# Side-chain changes in a minibinder for a bacterial endonuclease

The target is an endonuclease, or possibly one domain of it, from the Bacteroidota/Chlorobiota group. Its binding site combines exposed aromatic and aliphatic side chains with many lysines and arginines.

Target sequence: MKLQEGYHTYYIYIITNKSKTVLYTGVTNSLKTRLHQHSENCITGKITFASRYKVEFLLYYEKFTWIQEAISREKEIKGWRRDKKMELIKTINPDLDFLNYLFV

Starting minibinder, 93 residues: MKSEAEKLAEAIRKLAKKFYDKKRKEIEKNPDNFGDKDFELINYLSFLADKIKDKEAREFFKEIVKEYKDDKEVLKELEKLLKSLEKFAKKIQ

A model of the two together, with the target as the first chain:
């Protein structure tokens, strides 16, 4: 089942590289579009943190109705150590599967 | 008792949150900030804090600092961090 976007929905998300050694947290109003941008940038983008480490695979997301809530959550997560981020991810994704297929 | 690595990582996370707060209003208006230089810096700082012992990550920071040569306020903070990273690197050699 593919997830529907575009109804005043905001996401925070955590993506990783293939070996799961890098975590990248972001906010967006369209996770489908943002994941394609990350994937494209890994192939053709300028030198950025995400493209340098091939960070494009989705491990975790949370939906919000209000942008202020998404921003507050993303800021909180950005302050966490990696192991705390991994603990959060595993509460809904214990096998650390790549979830990109949900947003095609 | 926090190690020097942990203390530096915490300071970097605080700096990332400070820069995030500066971007807050922009993100509120347009969460589509992909490729934005400042947003990339914020994400890189969070990554650097996680990988503080990784020499490659610390060396890449020098390239990031060059992107800010024309932004005196941000550059001041980044140069201060660069000095701290250099001191840390010498200690763990």

The structures here are predictions, and the effects on binding are computed from them rather than measured. Each round changes the best design so far, the incumbent, and is compared with it.

1. Lysine goes in place of Asn43, a residue in the binder's second helix that rests against the target's Tyr24 and Phe49 and hydrogen-bonds to its Lys78. Predicted binding is far worse than the incumbent's, and no reliable complex emerges. A positive charge beside Lys78 probably turns attraction into repulsion.

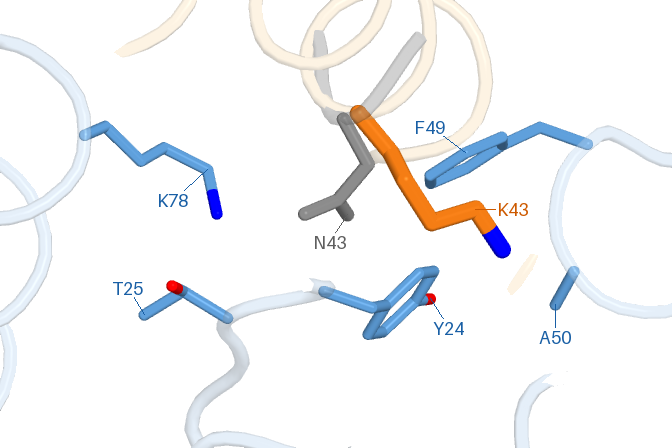
Lysine (orange) in place of Asn43 (gray), with target residues including Tyr24, Phe49 and Lys78 in blue. Dashes in these pictures mark polar contacts in a single prediction; a bond that most other predictions lack is treated as absent in the text.

2. Methionine goes in place of the same Asn43. The modelled interaction is greatly weakened, leaving the binder's placement uncertain. Since methionine is neutral, charge alone cannot explain both results: this position seems to need a short, hydrogen-bonding side chain.

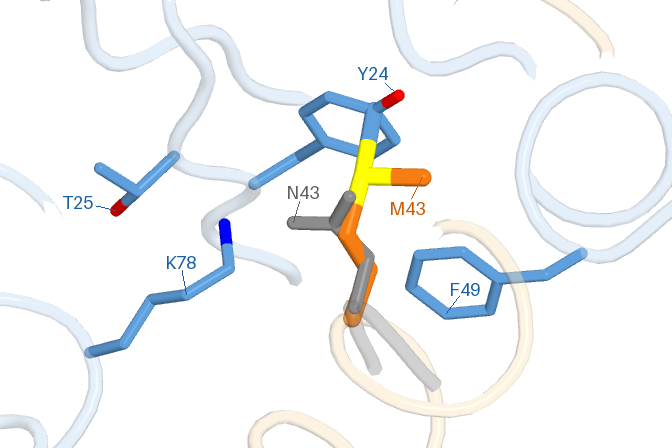
Methionine in place of Asn43, with target Tyr24, Phe49 and Lys78.

3. The second helix takes alanine in place of Tyr44 and aspartate in place of Phe47. Both rings touch the target's Phe49, and Phe47 also meets its Val22 and Tyr53. The predicted association is far weaker than the incumbent's, with no dependable pose. Lost hydrophobic packing is a likely cause, though the changes cannot be separated here.

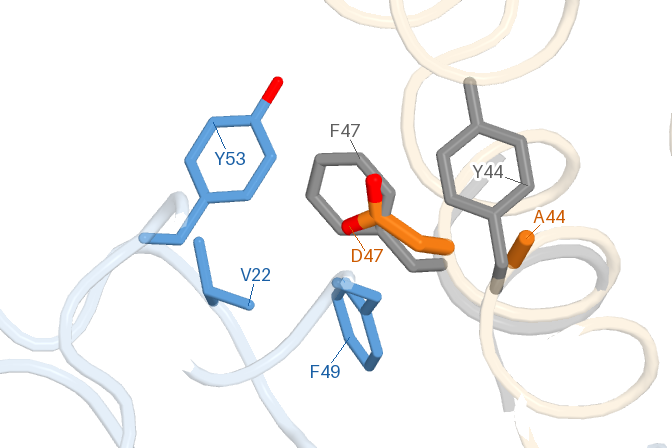
Alanine and aspartate in place of Tyr44 and Phe47, with target Val22, Phe49 and Tyr53.

4. Lysine goes in place of Phe60, which lies in the third helix against the target's Arg52. Computed binding is much worse, and the docking is unresolved. Lysine may be repelled by the arginine that the ring could lie alongside.

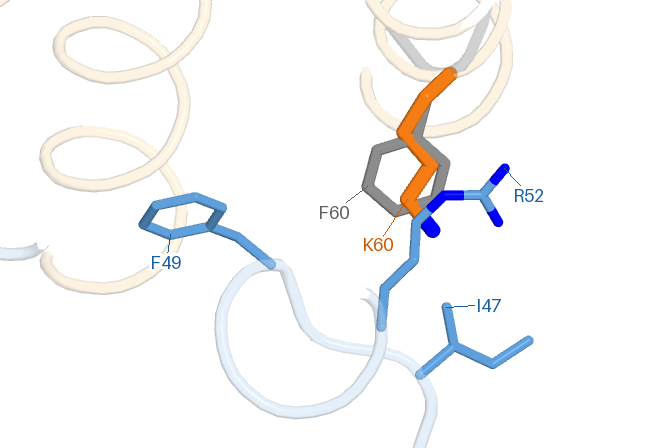
Lysine in place of Phe60, with target Ile47, Phe49 and Arg52.

5. Phenylalanine goes in place of Tyr44, removing the hydroxyl from a ring that touches the target's Phe49. The predicted interaction is greatly strengthened, and this variant becomes the incumbent. The ring still meets Phe49, while binder Arg13 leaves target Gly79 and Trp80, and binder Asp50 loses its salt bridge to target Lys85. These contacts do not explain the gain; perhaps the hydroxyl is costly to bury.

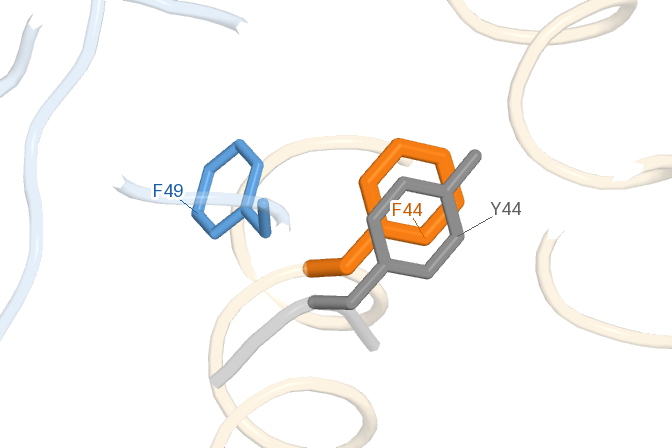
Phenylalanine in place of Tyr44, with target Phe49.

6. The first helix takes lysine in place of Arg13, which leans on the target's Arg81 despite their like charges. The modelled association is much weaker than the incumbent's. Lys13 finds no lasting partner, and the binder shifts, separating its Tyr20 from target Ile71 and its Asp21 from target Lys75 while gaining contacts with target Ile67 and Tyr10. Arginine's reach and flat tip may matter more than its charge.

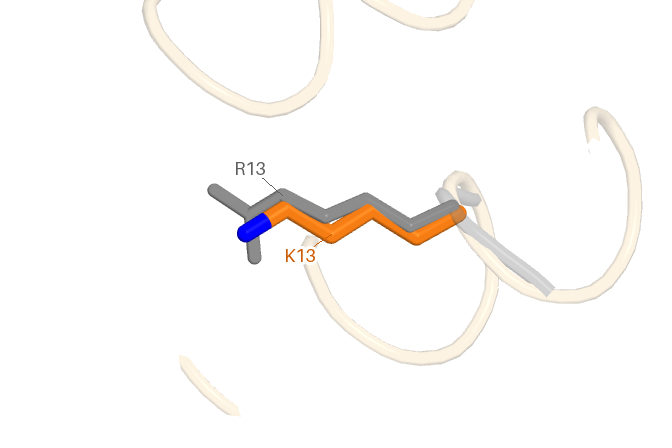
Lysine in place of the binder's Arg13.

7. Arginine goes in place of Glu56, a third-helix residue that only grazes the target's Tyr53. Predicted binding is far worse, with no trustworthy arrangement of the pair. So light a contact explains little, but the reversed charge may repel the target's nearby Arg52.

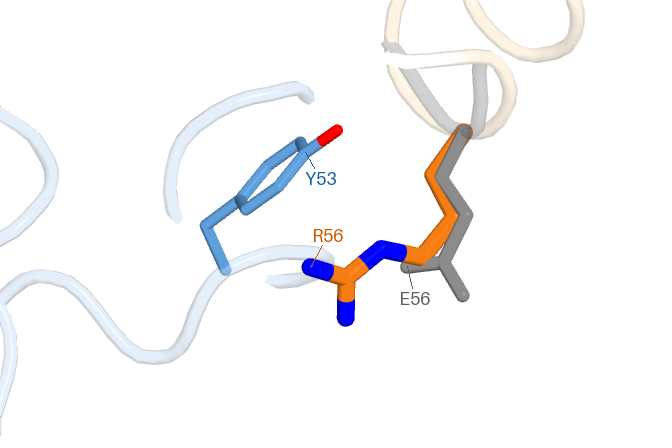
Arginine in place of Glu56, with target Tyr53.

8. Aspartate goes in place of Phe60, which now nestles among the target's Ile47, Phe49, Arg52 and Tyr53. The computed interaction is weakened. Asp60 forms a salt bridge with Arg52 and a hydrogen bond with Tyr53, while binder Glu40 loses packing on target Tyr24 and a hydrogen bond to the backbone of target Ala50. The new polar contacts apparently fall short of replacing the ring's packing.

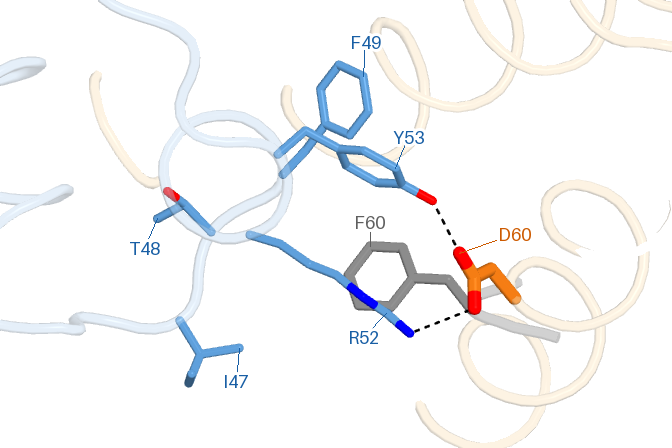
Aspartate in place of Phe60, with target Ile47, Phe49, Arg52 and Tyr53.

9. Asparagine goes in place of Glu28, which sits in the first helix against the target's Ile71. The predicted association is far weaker, and its geometry is uncertain. The shorter side chain may fail to reach Ile71, although the charge is lost too.

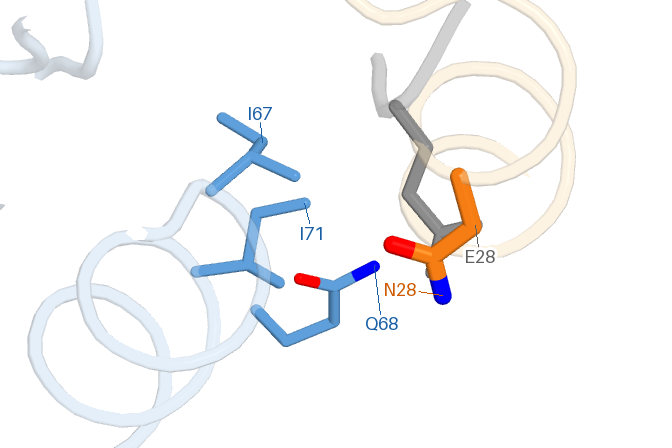
Asparagine in place of Glu28, with target Ile67, Gln68 and Ile71.

10. Valine goes in place of Phe44, the neighbour of the target's Phe49. Modelled binding is much worse than the incumbent's, without a convincing complex. Valine is hydrophobic but probably too short, and its branching suits helices poorly.

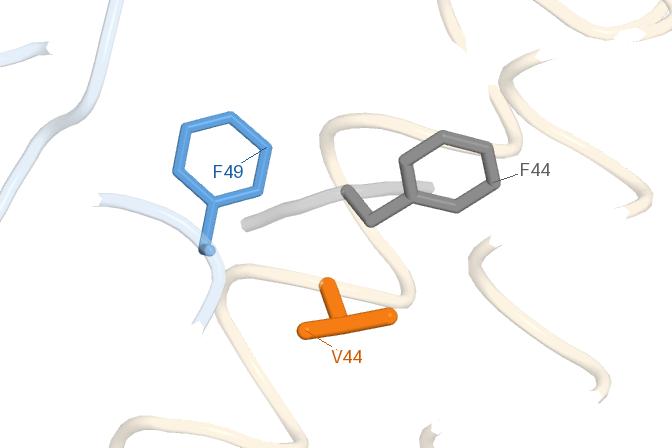
Valine in place of Phe44, with target Phe49.

11. Aspartate goes in place of Phe47, this time alone, removing the ring that covers the target's Val22, Phe49 and Tyr53. The predicted interaction is severely weakened, and the binder cannot be placed reliably. This change is thus damaging by itself, presumably because it brings a charge to a hydrophobic patch.

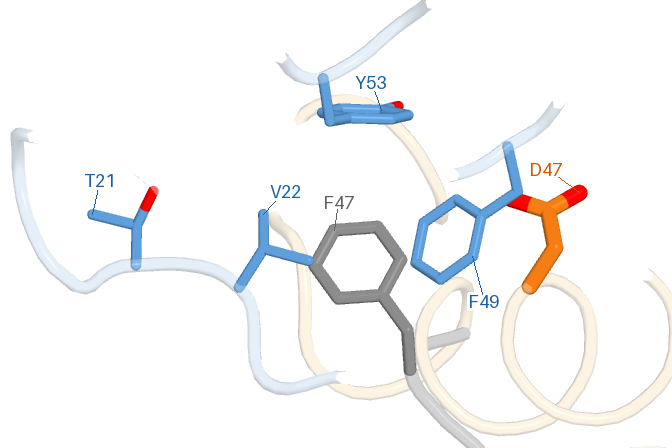
Aspartate in place of Phe47, with target Val22, Phe49 and Tyr53.

12. The third helix takes leucine in place of Glu56, which brushes the target's Tyr53, and serine in place of Phe60, which meets its Ile47, Phe49, Arg52 and Tyr53. The computed association is far weaker, with no settled pose. Losing the acid, the ring or both could be responsible.

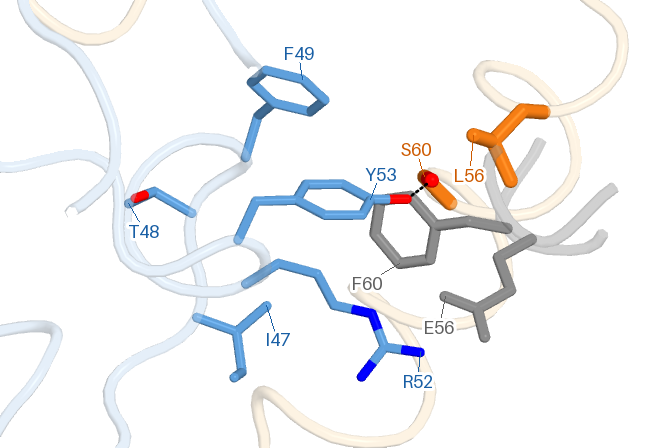
Leucine and serine in place of Glu56 and Phe60, with target Phe49, Arg52 and Tyr53.

13. Methionine goes in place of Glu6, a first-helix residue with no consistent partner in the incumbent, and leucine in place of Phe60, beside the target's Ile47, Phe49, Arg52 and Tyr53. Predicted binding is far worse. Met6 skims target Arg81, and Leu60 keeps only Arg52. Reduced packing or the loss of an acid near Arg81 could each contribute.

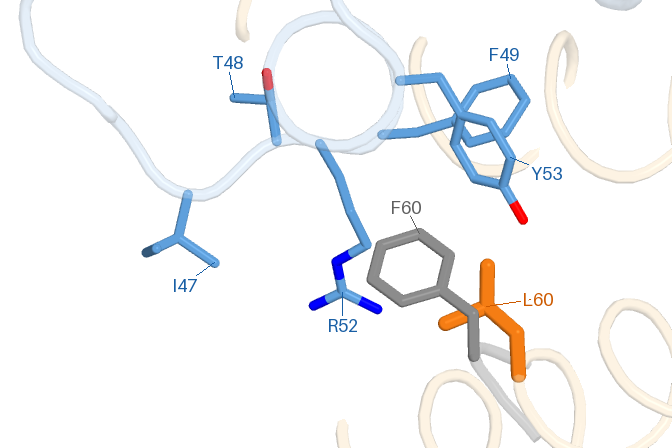
Leucine in place of Phe60, with target Ile47, Phe49, Arg52 and Tyr53.

14. Glutamate goes in place of Asp32, a loop residue in faint contact with the target's Thr28, Asn29 and Arg34. The modelled interaction is weakened. Yet Glu32 hydrogen-bonds to Thr28 and the Asn29 backbone and forms a salt bridge with Arg34. The contacts do not account for the result, though pinning down a more flexible side chain may carry a cost.

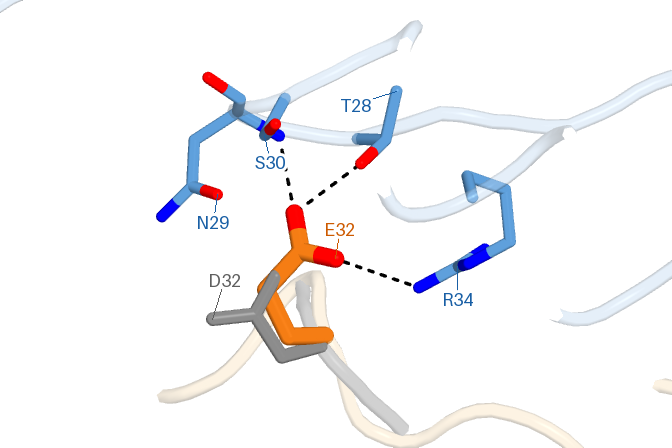
Glutamate in place of Asp32, with target Thr28, Asn29 and Arg34.

15. The second helix takes arginine in place of Phe47 and tyrosine in place of Asp50. The old ring covers the target's Val22, Phe49 and Tyr53, and the acid hydrogen-bonds to the backbone of its Arg82. The predicted association is much weaker, and no clear docking emerges. A charge at binder position 47 is again suspect, but the bulky tyrosine may contribute.

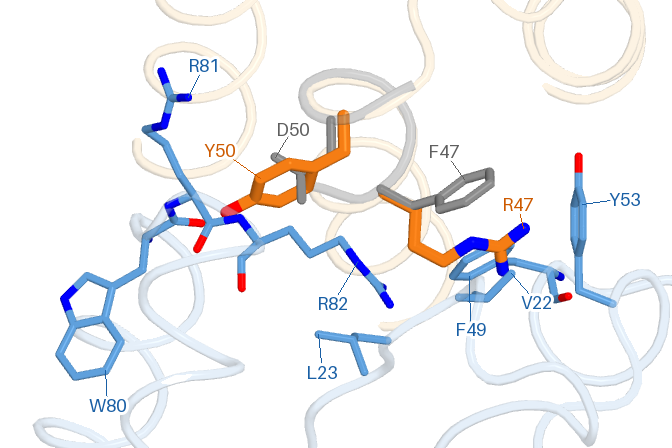
Arginine and tyrosine in place of Phe47 and Asp50, with target Val22, Phe49 and Arg82.

16. Aspartate goes in place of Glu28, keeping the charge but shortening the side chain that touches the target's Ile71. Computed binding is far worse. Asp28 only grazes target Gln68, and the binder moves, gaining contacts with the target's Ile67, Tyr10 and Thr28 and losing others with its Gly79 and Arg81. Together with round 9, this suggests that length matters here.

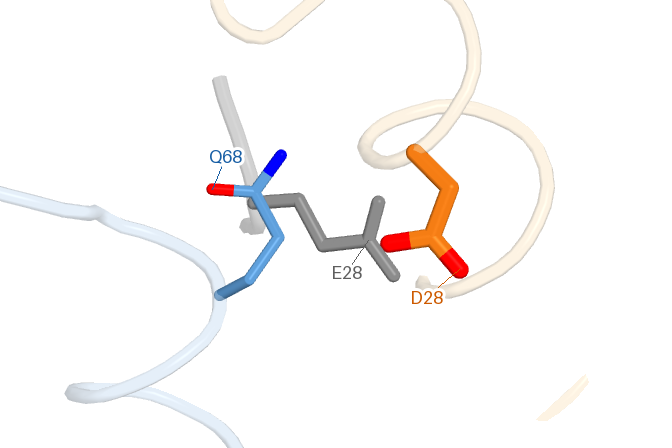
Aspartate in place of Glu28, with target Gln68.

17. Leucine goes in place of Phe44, against the target's Phe49. The predicted interaction is weakened, though less than with valine. Leucine still reaches Phe49, but probably fits it less well than a flat ring does.

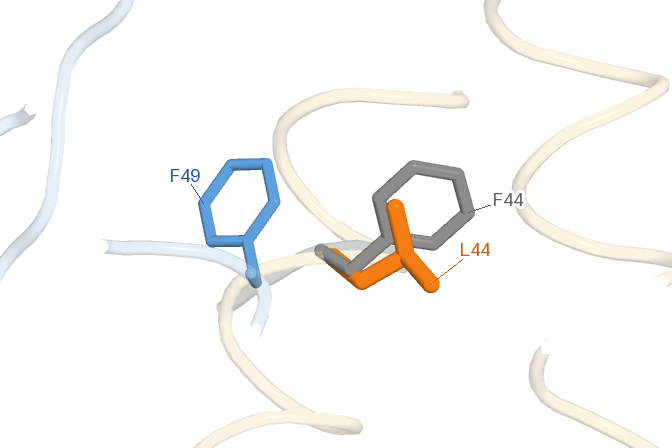
Leucine in place of Phe44, with target Phe49.

18. Aspartate goes in place of Tyr20 and glutamate in place of Phe47. Tyr20, in the first helix, lies among the target's Ile71, Glu74, Lys75 and Lys78, hydrogen-bonding to Glu74 and the Ile71 backbone; Phe47 covers the patch around target Phe49. The modelled association is far weaker, with no credible pose. Either ring's loss could explain it, as could repulsion between Asp20 and Glu74.

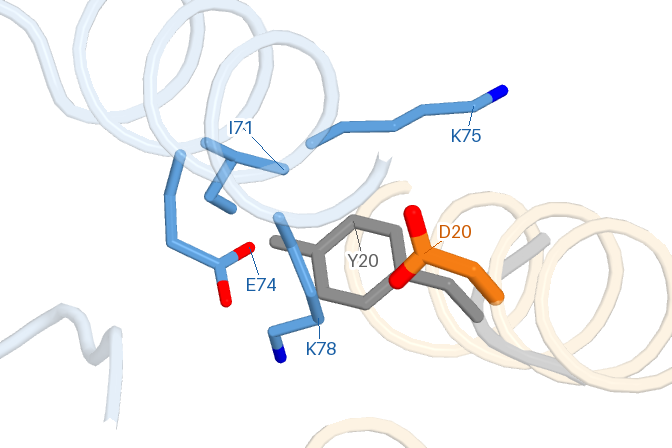
Aspartate in place of Tyr20, with target Ile71, Glu74, Lys75 and Lys78.

19. Methionine goes in place of Phe39, a second-helix residue without a stable target contact, and leucine in place of Phe60, which touches the target's Ile47, Phe49, Arg52 and Tyr53. Predicted binding is better than the incumbent's, and both changes are kept. Met39 brushes target Glu74 and Lys78, Leu60 retains Arg52 and Tyr53, and binder Asp32 gains hydrogen bonds with target Thr28, Asn29 and Arg34. Neither change is tested alone, but the contrast with round 13 suggests that the change accompanying Leu60 matters.

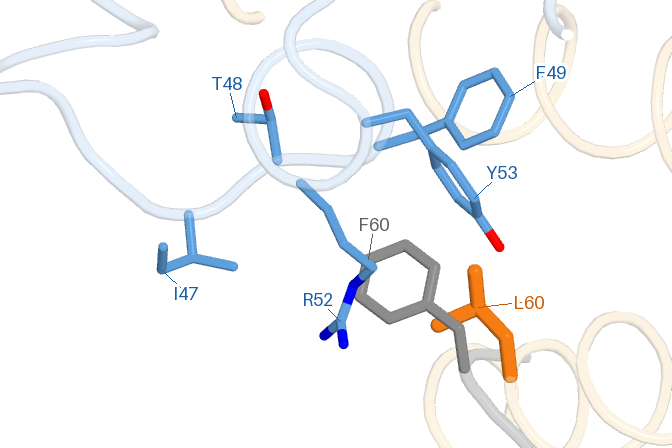
Leucine in place of Phe60, with target Ile47, Phe49, Arg52 and Tyr53.

The best design comes from round 19 and carries methionine in place of Phe39, phenylalanine in place of Tyr44 and leucine in place of Phe60. Its interface is modelled with confidence, and its predicted binding is far better than the starting design's.

Final sequence: MKSEAEKLAEAIRKLAKKFYDKKRKEIEKNPDNFGDKDMELINFLSFLADKIKDKEARELFKEIVKEYKDDKEVLKELEKLLKSLEKFAKKIQ

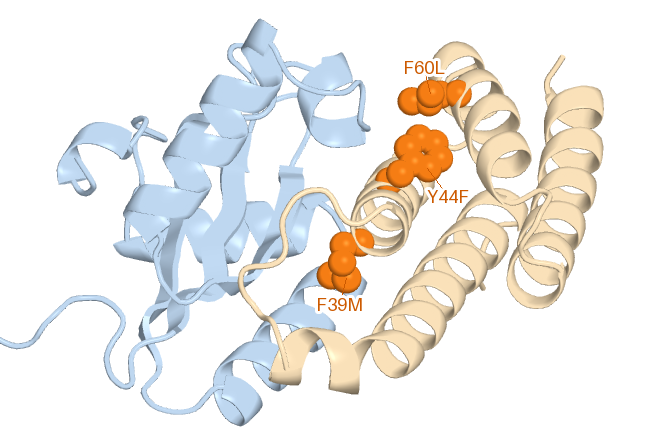
The final complex, with the target pale blue, the binder pale orange and the changed side chains as orange spheres.

The predictions favor a binder whose second helix covers the target's Phe49 and Val22 with hydrophobic rings. Phenylalanine does best of the residues tried at binder positions 44 and 47. Beside them, the short, polar Asn43 hydrogen-bonds to the target's Lys78 and Thr25 backbone.

In the first helix, they favor long side chains at Arg13 and Glu28, which reach target Arg81 and Ile71 respectively. Binder Tyr20 and Asp50 also carry the modelled interface, although neither is changed alone. The binder's loop does better with Asp32 than with glutamate. Its third helix appears to prefer Glu56 and a hydrophobic residue at position 60, either phenylalanine or leucine accompanied by Met39.

The changes to avoid, by these predictions, are new positive charges at binder positions 43, 56 and 60, a charge at 47, and shorter side chains at 28 and 44. Extra salt bridges and hydrogen bonds do not by themselves promise better predicted binding, especially when they replace hydrophobic packing.